# Antibody Fv variants against ClpS

The target is bacterial ClpS, the adapter protein of the ATP-dependent Clp protease. Its modelled binding site is a mostly helical surface that mixes methionines with polar and charged side chains.

Target sequence: MSKDSAKHSAIFHSIAGHAGDDDWDQSHGDEDYDDGLAVEEDKPKLKPPRQYKVMVMNDDYTPMEFVVQVLMTFFAMDNAKATRVMMSVHTKGRGICGTFSHEIAETKVDQVNEFSRINQHPLMCTMEEA

Starting Fv: VH: QVQLVQSGAEVKKPGASVKVSCKASGYTFTSHFIHWVRQAPGQGLEWMGYIDPNFGNIKYAQNFQDRVTMTRDTSISTAYMELSRLRSDDTAVYYCARFYGDRNGMKFDYWGQGTTVTVSS VL: DIVMSQSPSSLSASVGDRVTITCKSSQSIYDSGIDQNILAWYQQKPGKSPKLLIYWASNLESGVPDRFSGSGSGTDFTLTISSLQPEDFATYYCQQNYRGFTFGQGTKLEIK

Co-folded model of the target and the binder:
């Protein structure tokens, strides 16, 4: 009986999102707002960290299964979510992979592009301010 | 055609482990994820997790995370679910199901026959 | 987790009746990337595995009789059986795979 009530607490349920594009980085503790450098900024006003949207772009050559693998590997998507984002790449020209701090977004872009090059696919990952 | 055939019923004591097998046939085993779903007597369906037979990637439901292990053997087209530290409320029918996901839907299109696991002291 | 709530929990009906079962998700399961609601309906008879009826809220699975239909969007979904047959007395489950994989608690449909 007690197997499910305590384990259904809020931690895992903090995975948010329904539009297929924005909620990934906030639900699993990708909380690297600063790259570990302590820079003292203007203290009277705290601004939320700038967020960056990471996306993969459509092309005519990258296999659909490779796109799904990328999304599951680098963006922690389950199979169902990764498949929907992959389909959106083909129908909308791009697929939103997640929203991250600047440093994490850059890392994700670099990892995906390197992984794609190693596997000889032209898949392009990019980022823009959310 | 597509079949998922599961291992037979099991009777276990609390604290033991059970390993249920799911042998796939009629399709390329590595082409679809295998999910595990259980159903306690008189109760609804509870998702437990999945495995990608191709790359071995797994995802577990949070309430099973510390007790479940999902594996596969591609040479015999078989997926496995092992549940440890069994309790009486783990008494259920355990199903494997194939997940189909493409432009023709996102769905559990084939299910194993179920494996009854009874946990009693 | 997205909670799926079905209504009613059970109902009794006669052969030939029109039956409606509802399913409500705790948040929207509409995916704008593919323009689909990520909901499926399953039928389960005692001692048997679930059987897929409907995927993406309204698409009838091959081999399923056309007396079954699904509708709804966002958070509110309906399974309709237009004229009950003797073989339709079963338990029905909705299931979302928009975020995670969760089932409704089931609706038991019994002969009156």
């Amino acid at each position: 009986m007690s197997k499910d009530s305590a384990k259904h607490s809020a931690i895992f349920h903090s995975i948010a999102g329904h539009a297929g594009d924005d909620d990934w980085d906030q639900s699993h503790g990708d909380e690297d707002y600063d790259d570990g450098l302590a820079v003292e900024e203007d203290k009277p006003k705290l601004k939320p960290p700038r967020q960056y949207k990471v996306m993969v772009m459509n092309d005519d050559y990258t296999p659909m299964e490779f796109v799904v693998q990328v999304l599951m590997t680098f963006f922690a998507m389950d199979n169902a979510k990764a498949t929907r984002v992959m389909m959106s790449v083909h129908t909308k020209g791009r697929g939103i992979c997640g929203t991250f701090s600047h440093e994490i977004a850059e890392t994700k872009v670099d990892q995906v592009n390197e992984f794609s090059r190693i596997n000889q696919h032209p898949l392009m990952c990019t980022m823009e301010e959310a | 055609q597509v079949q998922l055939v599961q291992s037979g019923a099991e009777v276990k004591k609390p604290g033991a482990s059970v390993k249920v097998s799911c042998k796939a046939s009629g399709y390329t085993f590595t082409s679809h994820f295998i999910h595990w779903v259980r159903q306690a007597p008189g109760q609804g369906l509870e998702w437990m997790g999945y495995i990608d037979p191709n790359f071995g990637n797994i995802k577990y439901a949070q309430n099973f995370q510390d007790r479940v292990t999902m594996t596969r053997d591609t040479s015999i087209s078989t997926a496995y679910m092992e549940l440890s530290r069994l309790r009486s409320d783990d008494t259920a029918v355990y199903y494997c199901a194939r997940f189909y996901g493409d432009r023709n839907g996102m769905k559990f299109d084939y299910w194993g026959q179920g494996t009854t696991v009874t946990v009693s002291s | 987790d997205i909670v799926m709530s079905q209504s009613p929990s059970s109902l009794s009906a006669s052969v030939g009746d029109r039956v409606t079962i509802t399913c409500k998700s705790s948040q929207s399961i509409y995916d704008s990337g593919i323009d689909q609601n990520i909901l499926a309906w399953y039928q389960q008879k005692p001692g048997k595995s679930p059987k897929l009826l409907i995927y993406w809220a309204s698409n009838l699975e091959s081999g399923v009789p056309d007396r079954f239909s699904g509708s709804g969007s966002g958070t509110d979904f309906t399974l309709t059986i237009s004229s009950l047959q003797p073989e339709d007395f079963a338990t029905y489950y909705c299931q979302q795979n928009y975020r995670g994989f969760t089932f409704g608690q089931g609706t038991k449909l019994e002969i009156k």

All structures here are computed, and every effect on binding is a judgement drawn from the predicted interface, not a measurement. Binder residues carry H: or L: for the heavy or light chain, and target residues have no prefix. Numbering runs sequentially along each chain.

In the starting design, CDR-H1 and CDR-H2 meet Gln69, Met72, Asp78 and Asn79, while CDR-H3 lies against Ala80, Thr83, Arg84 and Met87. The light chain gathers around Arg84 and reaches out to Asp78 and Lys92. Each mutant is built on the current lead and compared with it.

## The light-chain loops

With L:R99D, the binder is predicted to bind far more avidly than the starting design. The CDR-L3 arginine only grazes Asp78, and the aspartate puts a like charge near that residue, so local contacts do not explain the gain. The pose shifts, and this mutant becomes the current lead.

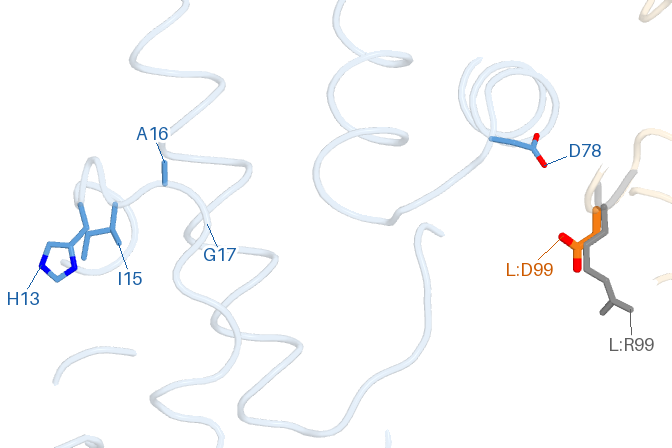
L:R99D near Asp78, His13 and Ile15, with the old side chain gray, the new one orange and target residues blue. Throughout, dashed lines are the polar contacts of just the one model drawn; only those that persist from model to model count as bonds in the text.

As for L:S32M+L:I34L, the prediction is looser binding. L:Met32 skims Lys92 as the serine does, and L:Leu34 keeps the isoleucine's contacts with Arg84 and Met87. The pose moves, however, and a backbone hydrogen bond between L:Asn97 and Arg84 is lost. Neither swap can be blamed individually, and both are dropped.

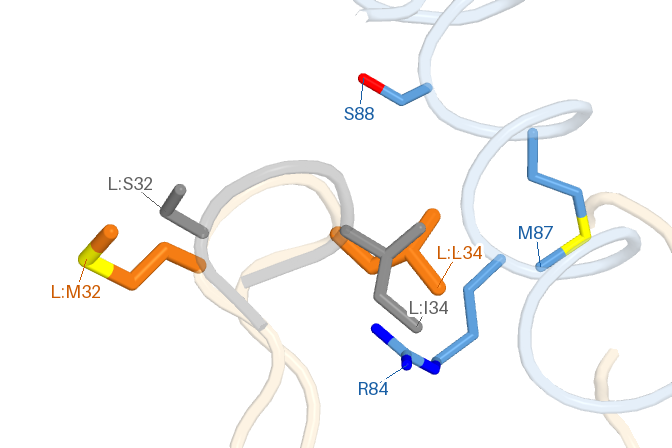
L:S32M+L:I34L with Arg84, Met87 and Ser88.

Mutant L:I38W+L:F101K is computed to be far looser than the current lead. L:Ile38 rests against Arg84 and L:Phe101 against Asp78 and Ala80, but the mutant yields no reliable pose. Crowding by tryptophan or a lysine charge in place of the ring could be responsible.

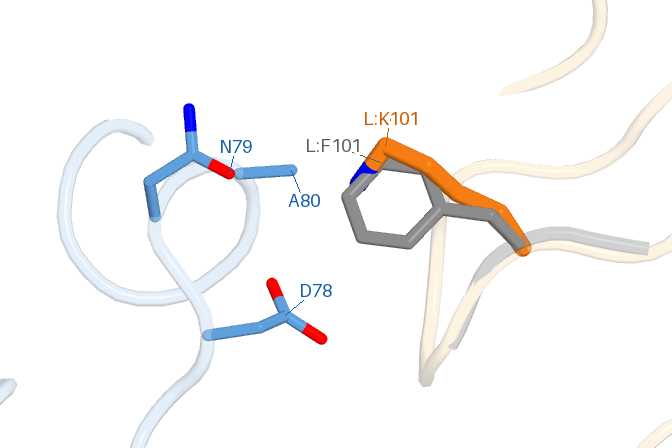
L:F101K overlaid on the lead's pose, beside Asp78, Asn79 and Ala80.

## CDR-H2 and the Met72 patch

With H:N57L, the binder is expected to bind more avidly. The asparagine has no steady partner, whereas leucine lies against Gln69 and Met72, which suggests that a nonpolar side chain suits this methionine patch. As the pose adjusts, H:His35 gains a hydrogen bond to Asn79 and H:Lys59 a salt bridge to Asp78. The swap joins L:R99D in the current lead.

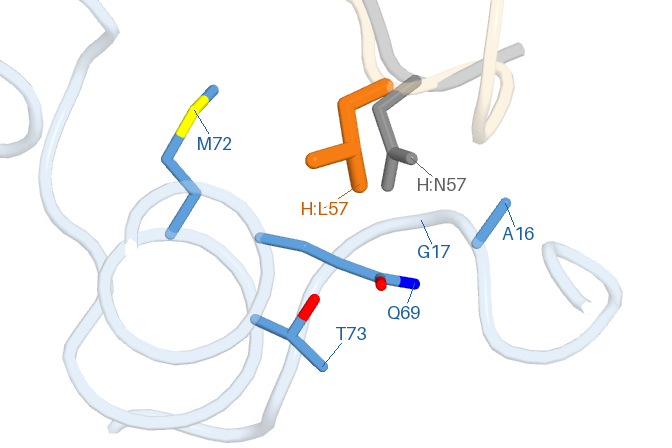
H:N57L in the mutant's pose, with Gln69, Met72 and Thr73.

For H:Y50R, the prediction is much looser binding. The tyrosine presses against Met72 and Asn79 and hydrogen-bonds to the Asn79 backbone. With arginine, the Fv cannot be placed with confidence. A flexible, charged chain is probably a poor substitute for a flat ring with a fixed hydroxyl, and the tyrosine stays.

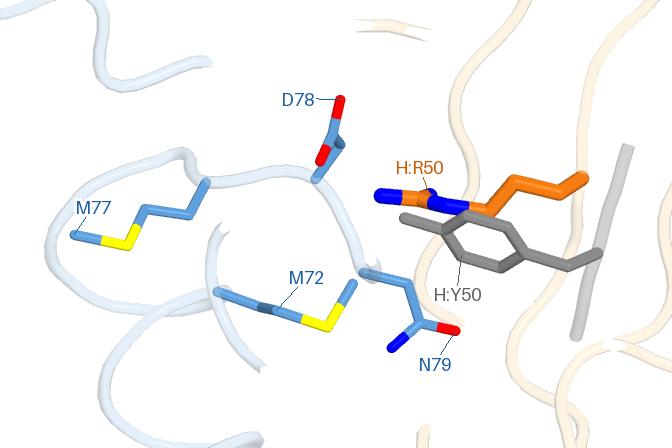
H:Y50R among Met72, Met77, Asp78 and Asn79.

## Around Arg84 and Gln69

Mutant H:M106E is computed to be on par with the current lead. The CDR-H3 methionine spans Ala80, Thr83, Arg84 and Met87, while glutamate touches only Arg84 and forms a salt bridge with it. That charge pair may offset the lost packing, including some at H:Tyr50. The lead keeps methionine.

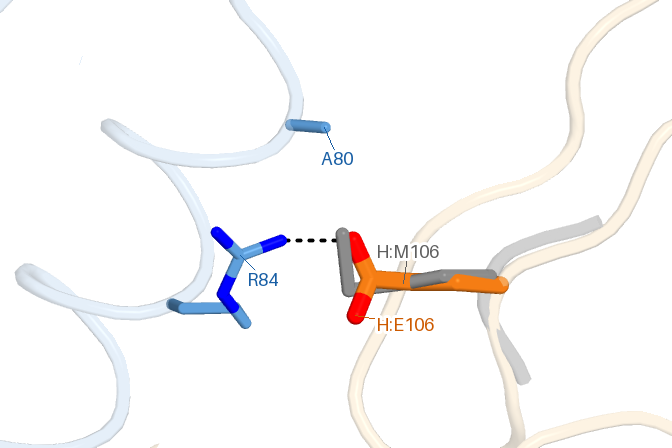
H:M106E in the mutant's pose, with Ala80 and Arg84.

With H:S31M+H:F55Y, the binder is predicted to bind less avidly. H:Met31 reaches Glu65, where the CDR-H1 serine has no lasting contact. In CDR-H2, H:Tyr55 keeps Gln69 but trades the phenylalanine's Ser9 and Phe12 contacts for Glu65. The salt bridge from H:Lys59 to Asp78 also breaks, which may outweigh the added packing. The pair is set aside.

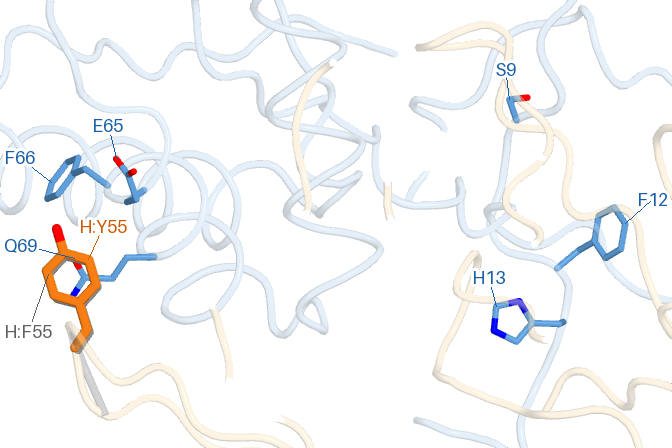
H:F55Y with Ser9, Phe12, Glu65 and Gln69.

As for L:Y98A, the modelled binding is much looser. This CDR-L3 position retains its backbone hydrogen bond to Arg84, but alanine cannot lie along the arginine as tyrosine does. The ring's packing therefore seems important, although the shifted pose also separates H:Lys59 from Asp78.

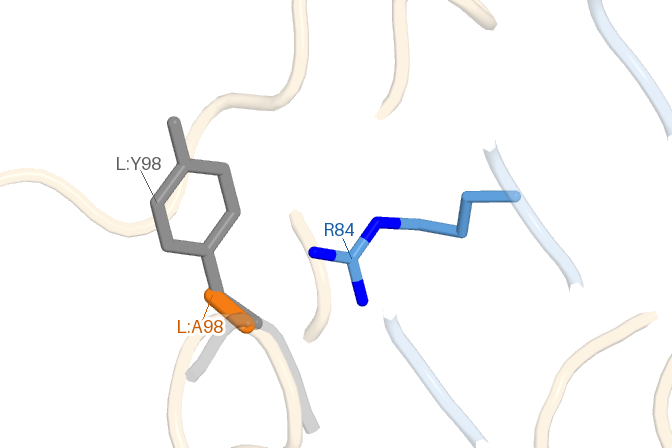
L:Y98A in the mutant's pose, next to Arg84.

## CDR-H3 and Met87

Mutant H:M106W+L:S32Y is expected to be far looser than the current lead. H:Met106 fits against the helix from Ala80 to Met87, and L:Ser32 just brushes Lys92. No dependable pose emerges with the two aromatics. Their bulk may obstruct the fit, but their separate effects are unknown.

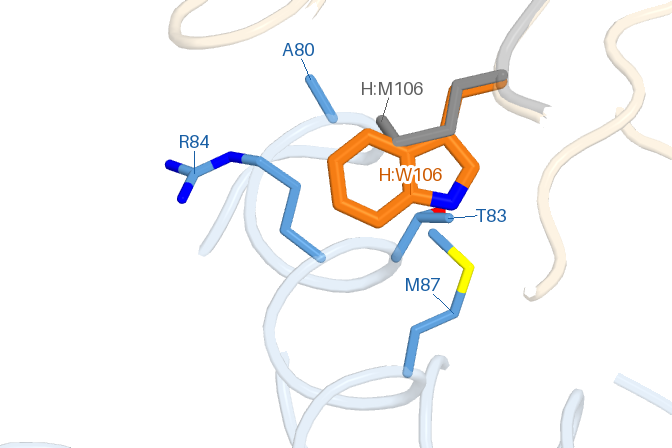
H:M106W overlaid on the lead's pose, with Ala80, Thr83, Arg84 and Met87.

With H:R103F, the binder is predicted to bind about as before. The arginine hardly reaches Met87, while phenylalanine settles among Met64, Met87, His90 and Thr91. Meanwhile H:Leu57 loses Gln69 and H:His35 loses its hydrogen bond to Asn79, so gains on one side may be cancelled on the other. The swap is not kept.

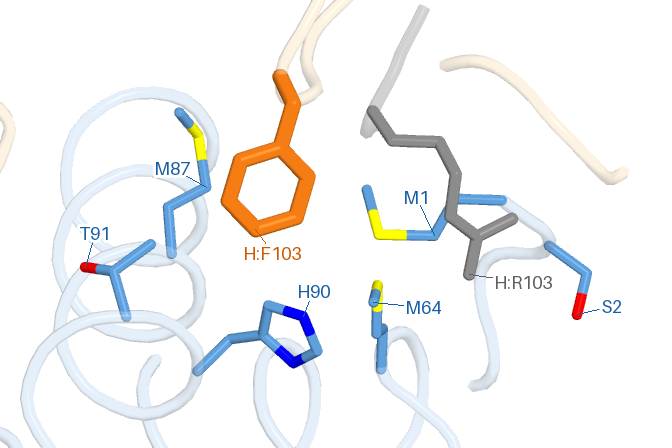
H:R103F with Met64, Met87, His90 and Thr91.

## Across the heavy-chain loops

For H:F33H+H:L57R, the prediction is much looser binding. H:Phe33 in CDR-H1 covers Val68, Met72 and Asn79, of which histidine retains only Asn79. H:Arg57 stays on Met72 and hydrogen-bonds to Thr73 but gives up the leucine's contact with Gln69. Together the swaps make the surface facing Met72 more polar, a plausible reason for the decline.

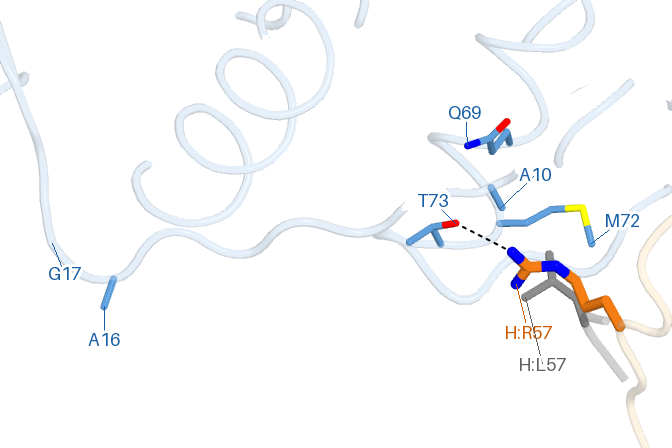
H:L57R with Gln69, Met72 and Thr73.

Mutant H:Y100D is computed to be far looser than the current lead. Neither residue holds a steady contact with the target, so the effect appears indirect. The tyrosine may support the shape of CDR-H3, since in the mutant H:Phe99 leaves Thr83 and H:Met106 leaves Met87.

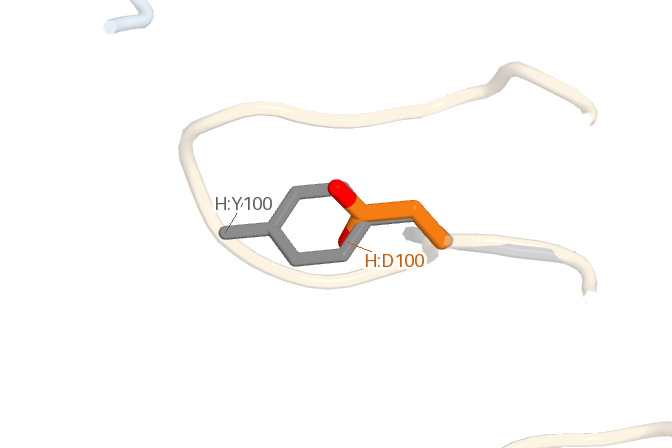
H:Y100D in the mutant's pose, with no target residue near enough to draw.

With H:I58T, the binder is expected to bind less avidly. This CDR-H2 position has no consistent target partner before or after the swap. Its neighbours do, and H:Leu57 loses Gln69 while H:Lys59 loses its salt bridge to Asp78. The isoleucine may help hold them in place, and it remains in the lead.

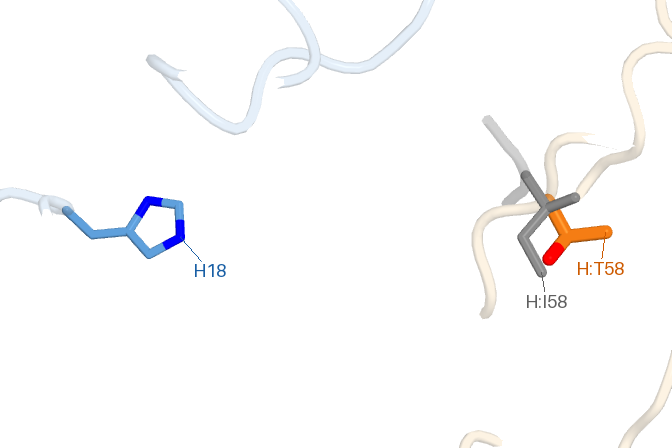
H:I58T with the target's His18.

As for H:F33S, the modelled binding is looser. Serine hydrogen-bonds to Asn79 but forfeits the ring's packing against Val68, Met72 and Asn79. Tested alone here, the position appears to benefit more from broad nonpolar contact than from a polar bond, and phenylalanine stays.

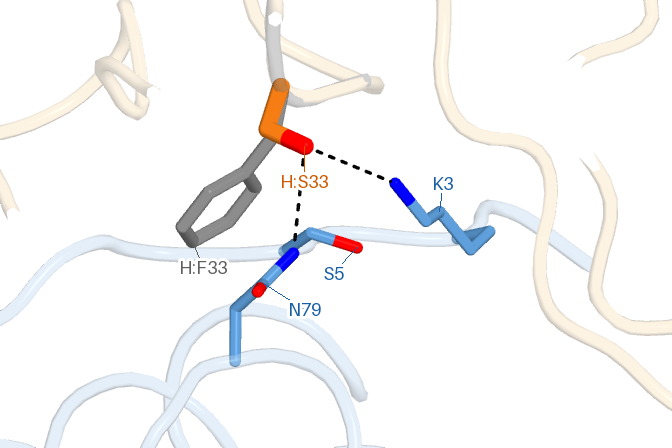
H:F33S in the mutant's pose, with Lys3, Ser5 and Asn79.

## The light chain near Lys92

Mutant L:G33D+L:N97A is predicted to be tighter than the current lead. L:Asp33 in CDR-L1 preserves the glycine's backbone hydrogen bond to Thr91 and adds contacts with Ser88 and Lys92. L:Ala97 in CDR-L3, like the asparagine, only grazes Ala80 and Arg84. Elsewhere, H:Tyr50 gains a hydrogen bond to Asp78. An acidic side chain plausibly suits the area around Lys92, but neither swap is tested alone, and both are carried forward.

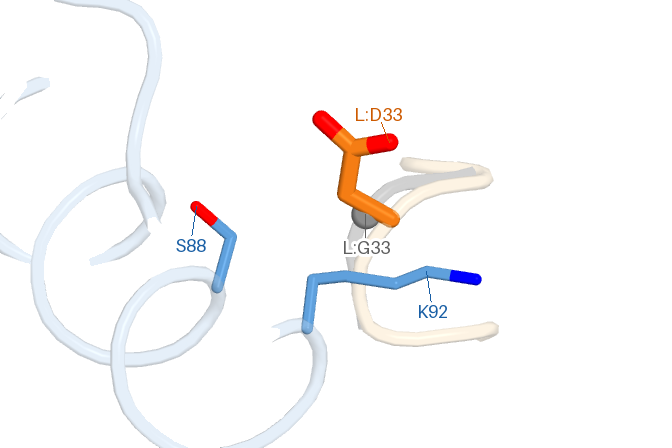
L:G33D with Ser88 and Lys92.

## The whole interface

The best design overall is H:N57L+L:G33D+L:N97A+L:R99D, which is predicted to bind far more tightly than the start.

Final Fv: VH: QVQLVQSGAEVKKPGASVKVSCKASGYTFTSHFIHWVRQAPGQGLEWMGYIDPNFGLIKYAQNFQDRVTMTRDTSISTAYMELSRLRSDDTAVYYCARFYGDRNGMKFDYWGQGTTVTVSS VL: DIVMSQSPSSLSASVGDRVTITCKSSQSIYDSDIDQNILAWYQQKPGKSPKLLIYWASNLESGVPDRFSGSGSGTDFTLTISSLQPEDFATYYCQQAYDGFTFGQGTKLEIK

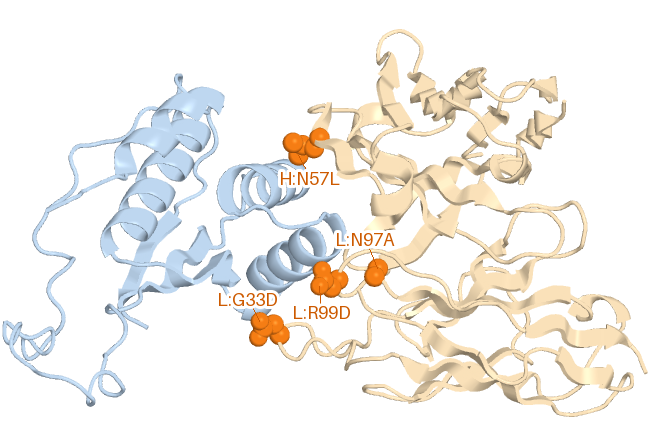
The final complex, with the target pale blue, the binder pale orange and side chains that differ from the start as orange spheres.

Around Met72 and Asn79, the predictions favor aromatic and nonpolar cover from H:Phe33, H:Tyr50 and H:Leu57, with H:Lys59 pairing with Asp78 alongside. At Arg84 they favor the ring of L:Tyr98, accompanied by L:Ile38 and a salt bridge from L:Asp31. H:Met106 spans the same helix, although glutamate does about as well there. In the light chain they also prefer L:Asp99 to arginine, for reasons the contacts leave open, and L:Asp33 together with L:Ala97.

The predictions argue against small or charged replacements for the interface aromatics, and against the tested pairs that bring tryptophan close to Arg84. They also favor keeping H:Tyr100 and H:Ile58, which may support their loops without steadily touching the target. A new contact is not enough by itself, so each swap is best judged by what the whole interface gains and loses.